# Mutating a minibinder against hydroperoxy fatty acid reductase gpx1

The surface of gpx1 covered by this 70-residue helical binder consisted mostly of loops, with aromatic and aliphatic side chains lying among polar groups and exposed backbone. All structures and binding changes described here were computed, and none was measured in the lab.

Target sequence: MTAQANNTIYGFSANALDGSPVALRDFEGKVLLIVNTASQCGFTPQYQGLQALYNRFGDRGFTVLGFPCNQFGQQEPGGSGEIKNFCETRYGVTFPLFEKVEVNGPNAHPLFKFLTAASPGMAIPFLGGAEDIKWNFTKFLVDRQGKVVKRYGSIAKPDEIAADIEKLL

Starting binder: MKKTKKEIVKEIIEKFRQAEDKDLDEAIIKILEEYPDLTDEQKEALFLVYIGANPSPDKEIERVLKLFDQ

In silico complex, binder last:
């Protein structure tokens, strides 16, 4: 166990979209943008910008990790096969995608419980506390040591994050 | 003359009310892009308050104004 395991994402695992388990420690040394996603959302065109970040920075130790989630507006109702097909054919996604998860509530994936505690967002009185994810395409920037650096809300476009990624590379 | 923060919020909410219900989140996002002087946090607050509190727009307007006073 590394000295960083308690304060980093590297103690967690998640299932890839094909169902295979992935240890997040496999991404050690990379800058990561971890995003809860949806296929039927007004922000879904952000997949294009996320892919552009991956294309731009991938050779320099960066990736996006996409986590489909149906908790906001029920805008991700399909299964893994439908999600894979949509992302590949409509937006040409080549960064890692994972099986659909919950990101808020008692059944939230442990990774997202960690991310939201480490980098709280805006408190909105009737949408939960500052830690809760509020909508699709919320983003968490993680440095090369697995530490959460920053959260971005749905409005923040992927190209606006590029400078922050570069500072960490 | 520059519009006040409250005048800008009221204008935006009126445009949200006129948006088609079919693709409400898409319409709201496009409207917010018309206001480049607003920060991402301000736009996020307007989006979340309106989309999360619909169908009670009168309460949403009051709540949004309170958020911009902070």
């Amino acid at each position: 166990m590394t000295a960083q395991a308690n304060n980093t994402i590297y103690g967690f695992s998640a299932n890839a979209l094909d169902g295979s388990p992935v240890a997040l420690r496999d991404f050690e040394g990379k800058v990561l943008l971890i995003v809860n996603t949806a296929s039927q959302c007004g922000f879904t065109p952000q997949y294009q910008g996320l892919q552009a970040l991956y294309n731009r920075f991938g050779d320099r130790g960066f990736t996006v990790l996409g986590f489909p989630c149906n908790q906001f507006g029920q805008q991700e109702p399909g299964g893994s096969g439908e999600i894979k097909n949509f992302c590949e054919t409509r937006y040409g996604v080549t960064f890692p995608l994972f099986e659909k998860v919950e990101v808020n509530g008692p059944n939230a994936h442990p990774l997202f419980k960690f991310l939201t505690a480490a980098s709280p967002g805006m408190a909105i009185p009737f949408l939960g506390g500052a830690e809760d994810i509020k909508w699709n395409f919320t983003k968490f920037l993680v440095d090369r040591q697995g530490k959460v650096v920053k959260r971005y809300g749905s409005i923040a476009k992927p190209d606006e994050i590029a400078a922050d990624i570069e500072k960490l590379l | 003359m520059k519009k006040t923060k409250k005048e800008i919020v009221k204008e935006i909410i009126e445009k949200f009310r006129q948006a088609e219900d079919k693709d409400l989140d898409e319409a709201i996002i496009k409207i917010l892009e018309e206001y480049p002087d607003l920060t991402d946090e301000q736009k996020e607050a307007l989006f979340l308050v309106y989309i999360g509190a619909n169908p009670s727009p009168d309460k949403e307007i009051e709540r949004v104004l309170k958020l911009f006073d902070q």

Each design was built from the current lead, initially the starting binder, and compared with it. Residues belong to the binder unless assigned to the target.

## Design 1: D25->T, E44->V, G52->V, A53->V

D25 hydrogen-bonded to target Q75 and the target G42 backbone, and E44 to the backbone of target S154 and I155. A53 rested against target F126, which G52 grazed. The resulting binder was predicted to bind far more loosely than the current lead. It could not be placed reliably on the target. Lost hydrogen bonds may have contributed, since a valine side chain makes none.

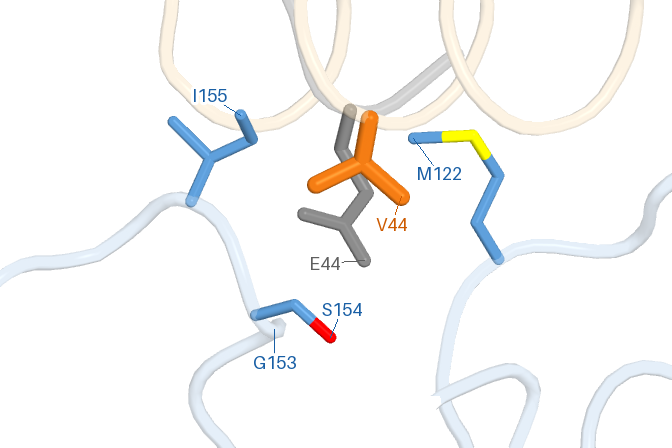
E44->V overlaid on the earlier pose, with the old side chain gray, the new one orange and target M122, G153, S154 and I155 blue. Dashes in these pictures mark polar contacts in a single prediction; the text goes by what most predictions agree on, which may be fewer bonds.

## Design 2: Q18->N, E26->K

Q18 had no consistent target contact, and E26 brushed target G42. Upon mutation, the complex was predicted to form about as readily, so the lead stayed. K26 settled against target G42, while E60 replaced R63 against target F126, apparently to little net effect.

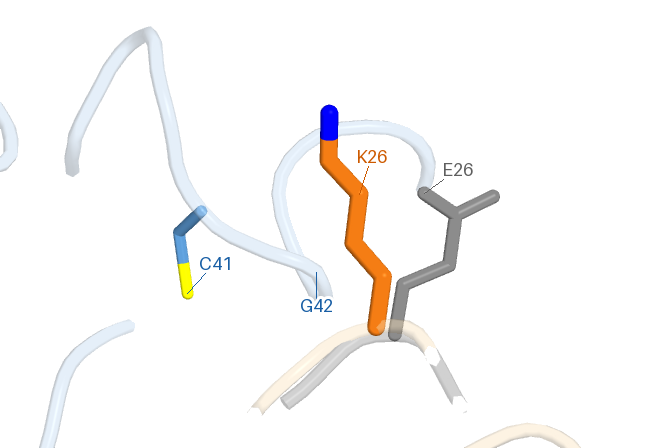
E26->K beside target C41 and G42.

## Design 3: E26->D, D40->E, L48->N

E26 skimmed target G42, D40 touched target I155 near target E160, and L48 nestled among target I124, L127 and K134. With these mutations, engagement was expected to be severely impaired. No dependable binding arrangement emerged. Asparagine plausibly suited the greasy site poorly, and E40 kept a negative charge where the target also had one.

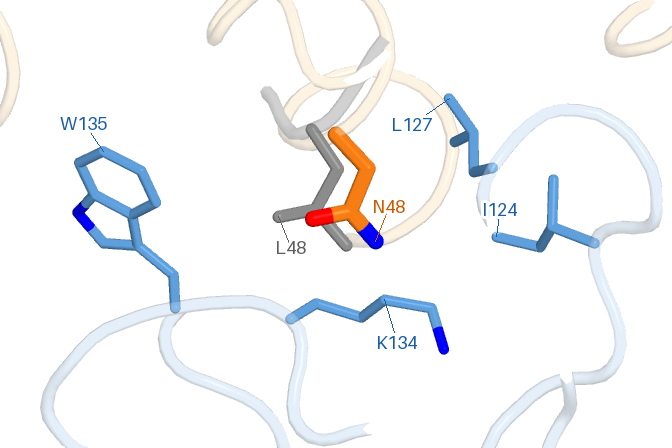
L48->N among target I124, L127, K134 and W135.

## Design 4: E41->I, E44->T, A45->E, L48->R

E41 and A45 touched target M122, E44 bonded to target backbone, and L48 met target I124, L127 and K134. The computed verdict was a probably much worse binder. Its position on the target was uncertain. Threonine may have been too short for E44's bonds, and arginine may have been repelled by target K134.

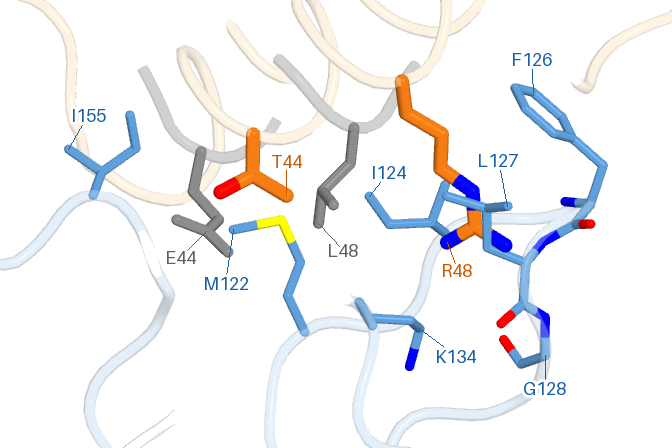
E44->T and L48->R overlaid on the earlier pose, near target M122, I124, L127, K134 and I155.

## Design 5: I29->L, E33->L, D40->S, I51->M

I29 lay against target G42 and F43, E33 grazed target K157, D40 touched target I155, and I51 met target W135. This combination gave a far looser binder in the prediction. With no trustworthy placement, contacts could not explain the loss.

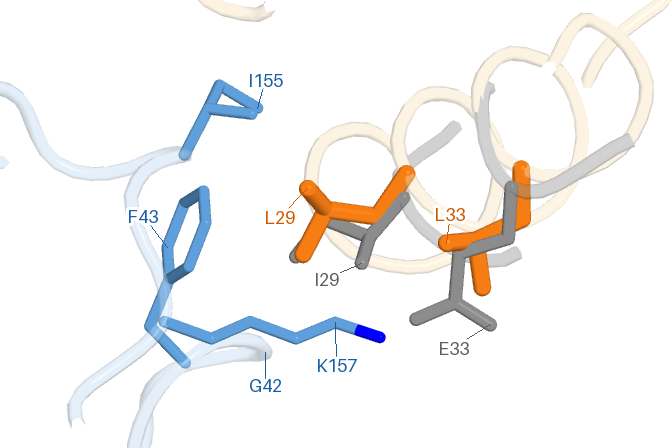
I29->L and E33->L with target G42, F43, I155 and K157.

## Design 6: A45->I, R63->E

A45 contacted target M122, and R63 leaned on target F126. After both substitutions, the modelled complex formed more readily, and this design became the current lead. I45 kept the contact with target M122 while E41 lost it, and E63 met target P125. Isoleucine may have offered the methionine more nonpolar surface, although neither mutation was tested alone.

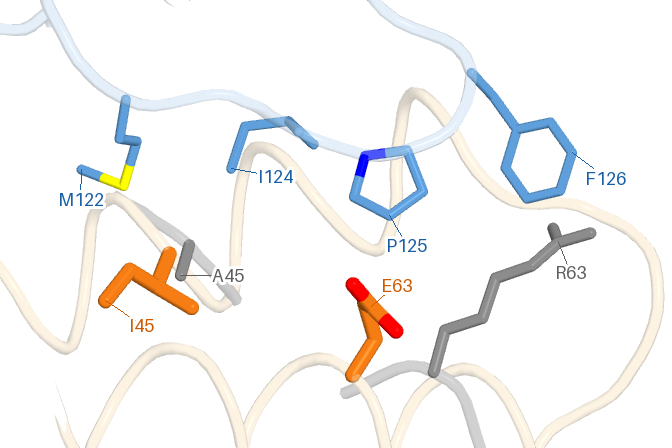
A45->I and R63->E with target M122, I124, P125 and F126.

## Design 7: D21->E, Y50->L, I51->L, G52->L

D21 and Y50 made no lasting target contact. I51 now touched target L127 and W135, while G52 only skirted the target loop from P125 to L127. With these changes, predicted engagement was enhanced, and all four were carried forward.

L51, L52 and D25 all met target W135, E41 regained target M122, and F47 reached target I155. L48 left target L127, and E63 left target P125. Fuller burial of the broad tryptophan ring was a plausible reason for the gain.

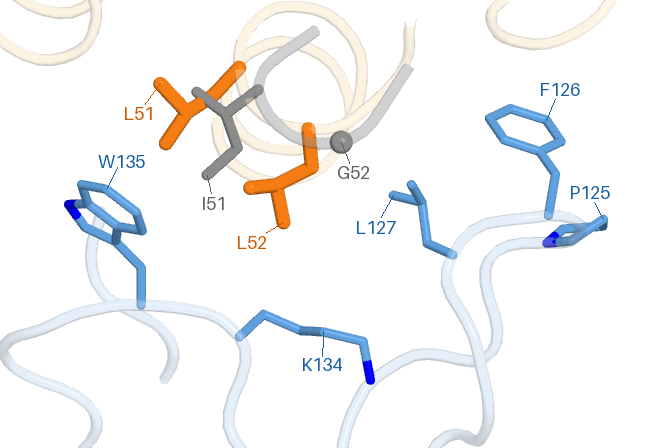
G52->L and I51->L near target P125, F126, L127, K134 and W135.

## Design 8: E26->K, D40->N, P55->F

E26 lightly touched target G42, D40 sat on target I155 close to the like-charged target E160, and P55 had no regular target partner. The design was assessed computationally as probably a better binder and became the current lead.

N40 hydrogen-bonded to target E160, K26 rested on target G42, F55 and L67 met target F126, and L52 reached target L127. Exchanging repulsion for a hydrogen bond and covering an aromatic ring were likelier causes than K26, which had appeared in the neutral design 2.

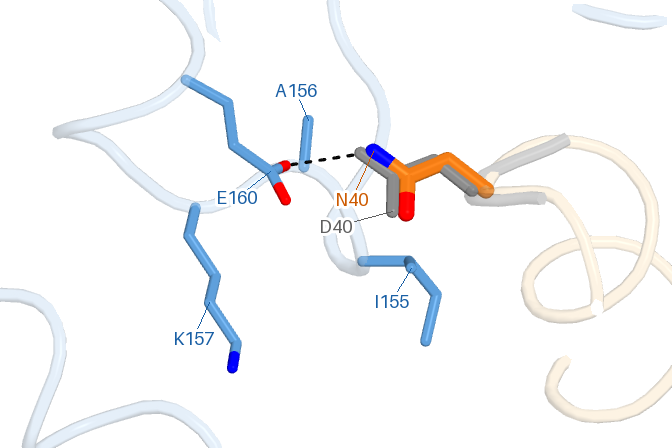
D40->N beside target I155, A156, K157 and E160.

## Design 9: D23->Q, D69->N

Neither aspartate consistently touched the target. The mutated binder was predicted to bind about as tightly as the current lead, which was retained. Q23 gained a hydrogen bond to the target Q40 backbone. Such bonds may add little when they merely replace bonds to water.

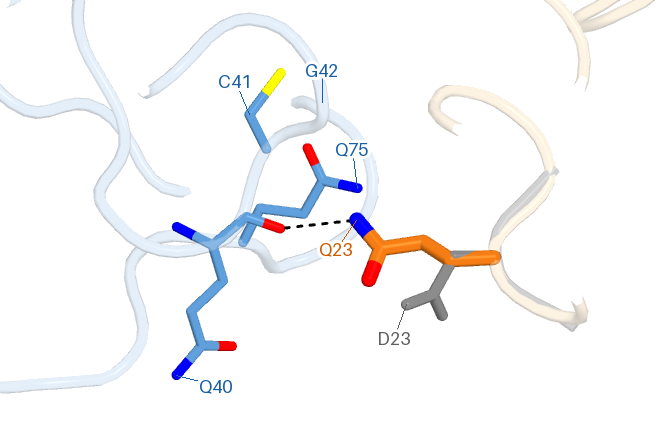
D23->Q near target Q40, C41, G42 and Q75.

## Design 10: L48->I, E63->G, Q70->E

In the current lead, L48 contacted target I124 and K134, E63 touched target F126, and Q70 bonded to the target A123 backbone. Upon mutation, the complex was expected to form less readily. I48 kept the same partners, but positions 63 and 70 disengaged, and L67 lost target F126. Glycine, which tends to destabilize helices, may have loosened the last helix.

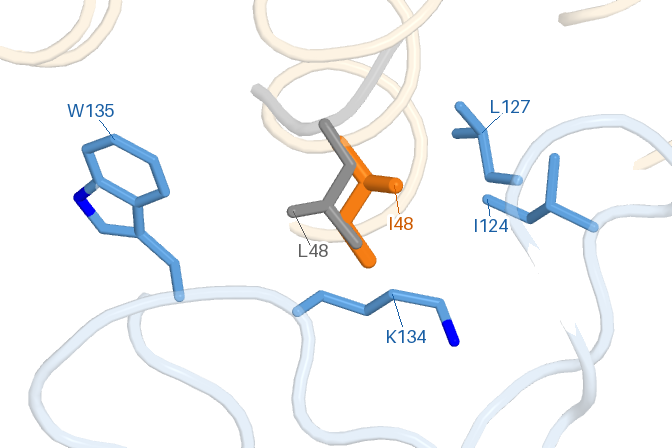
L48->I among target I124, L127, K134 and W135.

## Design 11: F47->Y, L52->F

F47 lay against target F43, W135 and I155, and L52 against target L127 and W135. Once the binder took on both mutations, modelled engagement was greatly impaired. Y47 hydrogen-bonded to target W135 but lost target I155. F52 reached target F126, which A53 and F55 no longer touched. The added hydroxyl, the bulkier ring or both may have disturbed a close fit.

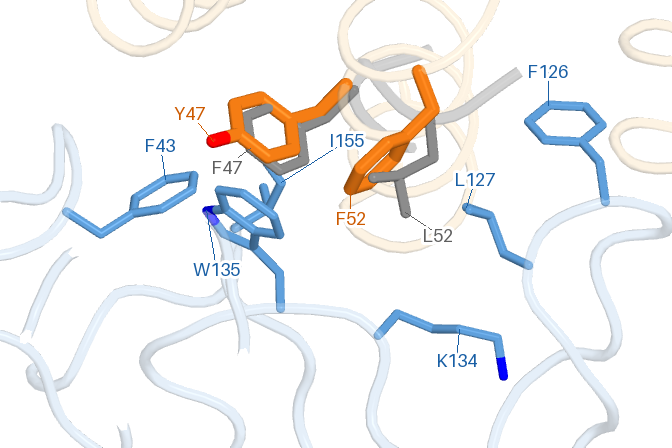
F47->Y and L52->F with target F43, F126, L127, W135 and I155.

## Design 12: K43->L, E44->T, L48->E

K43 touched target I155, E44 bonded to the backbone of target S154 and I155, and L48 met target I124 and K134. The prediction pointed to a much worse binder. L43 and E48 kept their partners, but T44 retained only target M122, and L52, F55 and L67 lost their aromatic target contacts. The missing backbone bonds and a charge in a largely nonpolar site were likely costs, consistent with designs 1, 3 and 4.

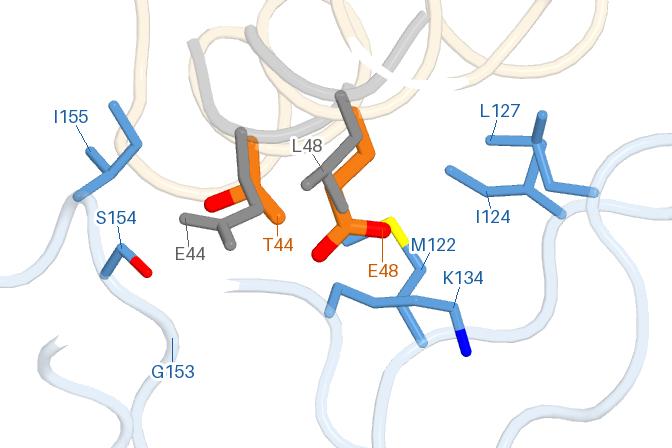
E44->T and L48->E with target M122, I124, K134, S154 and I155.

## Design 13: I13->V, D23->Q, E41->R, E62->K

Of the original residues, only E41 regularly touched the target, at M122. The resulting design was a tighter binder by prediction and became the current lead. R41 stayed on target M122, Q23 bonded to the target Q40 backbone, and V13 and K62 remained outside the interface. Because the same bond had appeared without benefit in design 9, the contacts did not explain the gain.

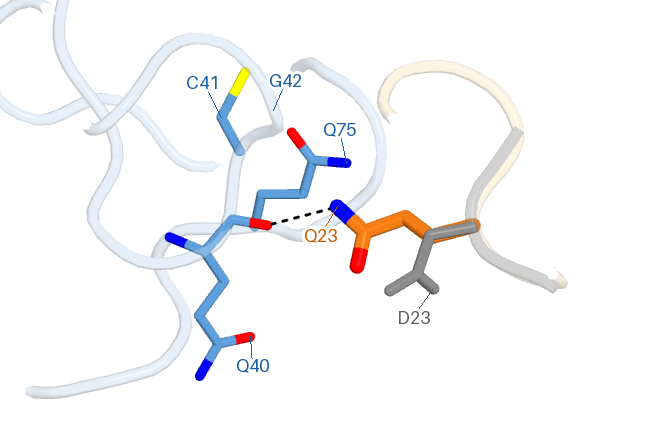
D23->Q alongside target Q40, C41, G42 and Q75.

## Design 14: I45->T, L52->N, F55->D

I45 covered target M122, L52 met target L127 and W135, and F55 touched target F126. With these substitutions, the computed complex formed less readily. T45 only grazed the methionine, N52 lost the tryptophan, and positions 53, 55 and 67 all left target F126. Smaller, polar side chains probably covered this hydrophobic patch less well.

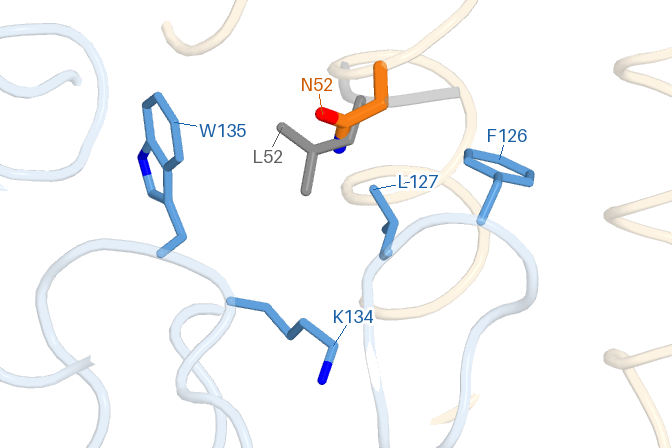
L52->N near target F126, L127, K134 and W135.

## Design 15: L32->A, F55->T, E63->N, L67->A

L32 brushed target I155. F55, E63 and L67 surrounded target F126, with L67 also on target I124. Engagement was predicted to be strongly impaired. Of these positions, only N63 stayed in contact. New contacts from E21 and D25 accompanied the loss of Q23's hydrogen bond and the withdrawal of R41 and E44 from target M122. Trimming large hydrophobic side chains probably weakened the interface, and perhaps the binder's core.

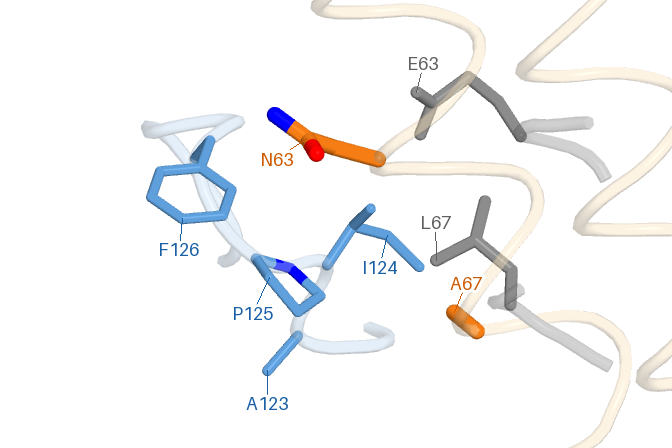
L67->A and E63->N beside target A123, I124, P125 and F126.

## Design 16: D25->S, I29->F, V49->L, F55->Y

D25 bonded to target G42 and Q75, I29 met target G42 and F43, and V49 and F55 touched target F126. The computed assessment was probably a far worse binder. S25 kept its bond to target G42 but lost target Q75 and W135, while F29 extended to target I155 and K157. Positions 49, 53 and 55 left target F126, and L52 left target W135. Larger side chains may have shifted the binder, and fresh contacts elsewhere apparently did not compensate.

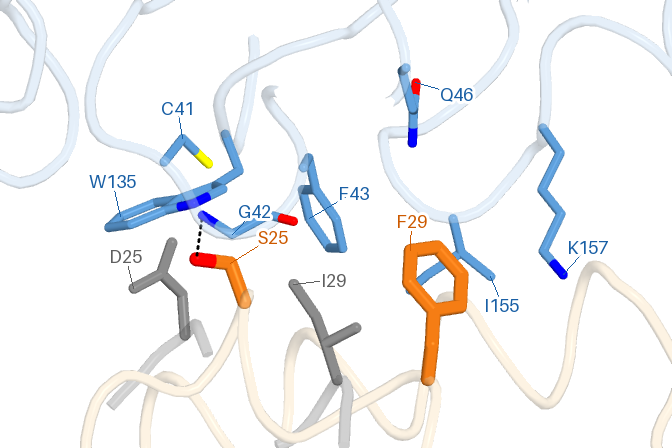
D25->S and I29->F with target G42, F43, W135, I155 and K157.

## What the target wants from a binder

Design 13 was the best overall, with a confidently modelled interface and far better predicted binding than the start. It accumulated the mutations of designs 6, 7, 8 and 13.

Final binder: MKKTKKEIVKEIVEKFRQAEEKQLDKAIIKILEEYPDLTNRQKEILFLVLLLANFSPDKEIKEVLKLFDQ

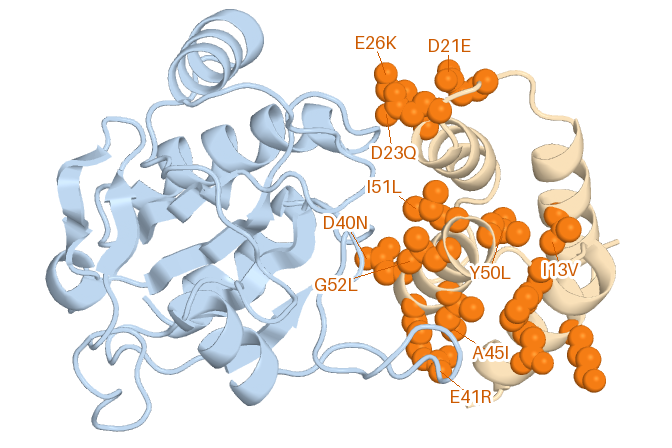
The whole final complex, with the target pale blue, the binder pale orange and side chains that differ from the start as orange spheres.

The predictions favored a closely fitted hydrophobic face, built mainly on the third helix. Aromatic F47 and aliphatic I29 met target F43, while F47, L51 and L52 covered target W135. I45 lay on target M122, and L48 on target I124 and K134. V49, A53, F55 and L67 gathered around target F126.

Around this face, they favored polar side chains able to reach specific partners: E44 for the backbone of target S154 and I155, D25 for target G42 and Q75, and neutral N40 for target E160.

They disfavored designs that shortened E44, put polar or charged groups at 48, or stripped hydrophobic bulk from 45, 52, 55 and 67. Designs with phenylalanine at 29, or tyrosine at 47 with phenylalanine at 52, also fared poorly, suggesting that shape mattered as well as hydrophobicity. Since mutations always came in groups, these preferences for individual positions remained inferences.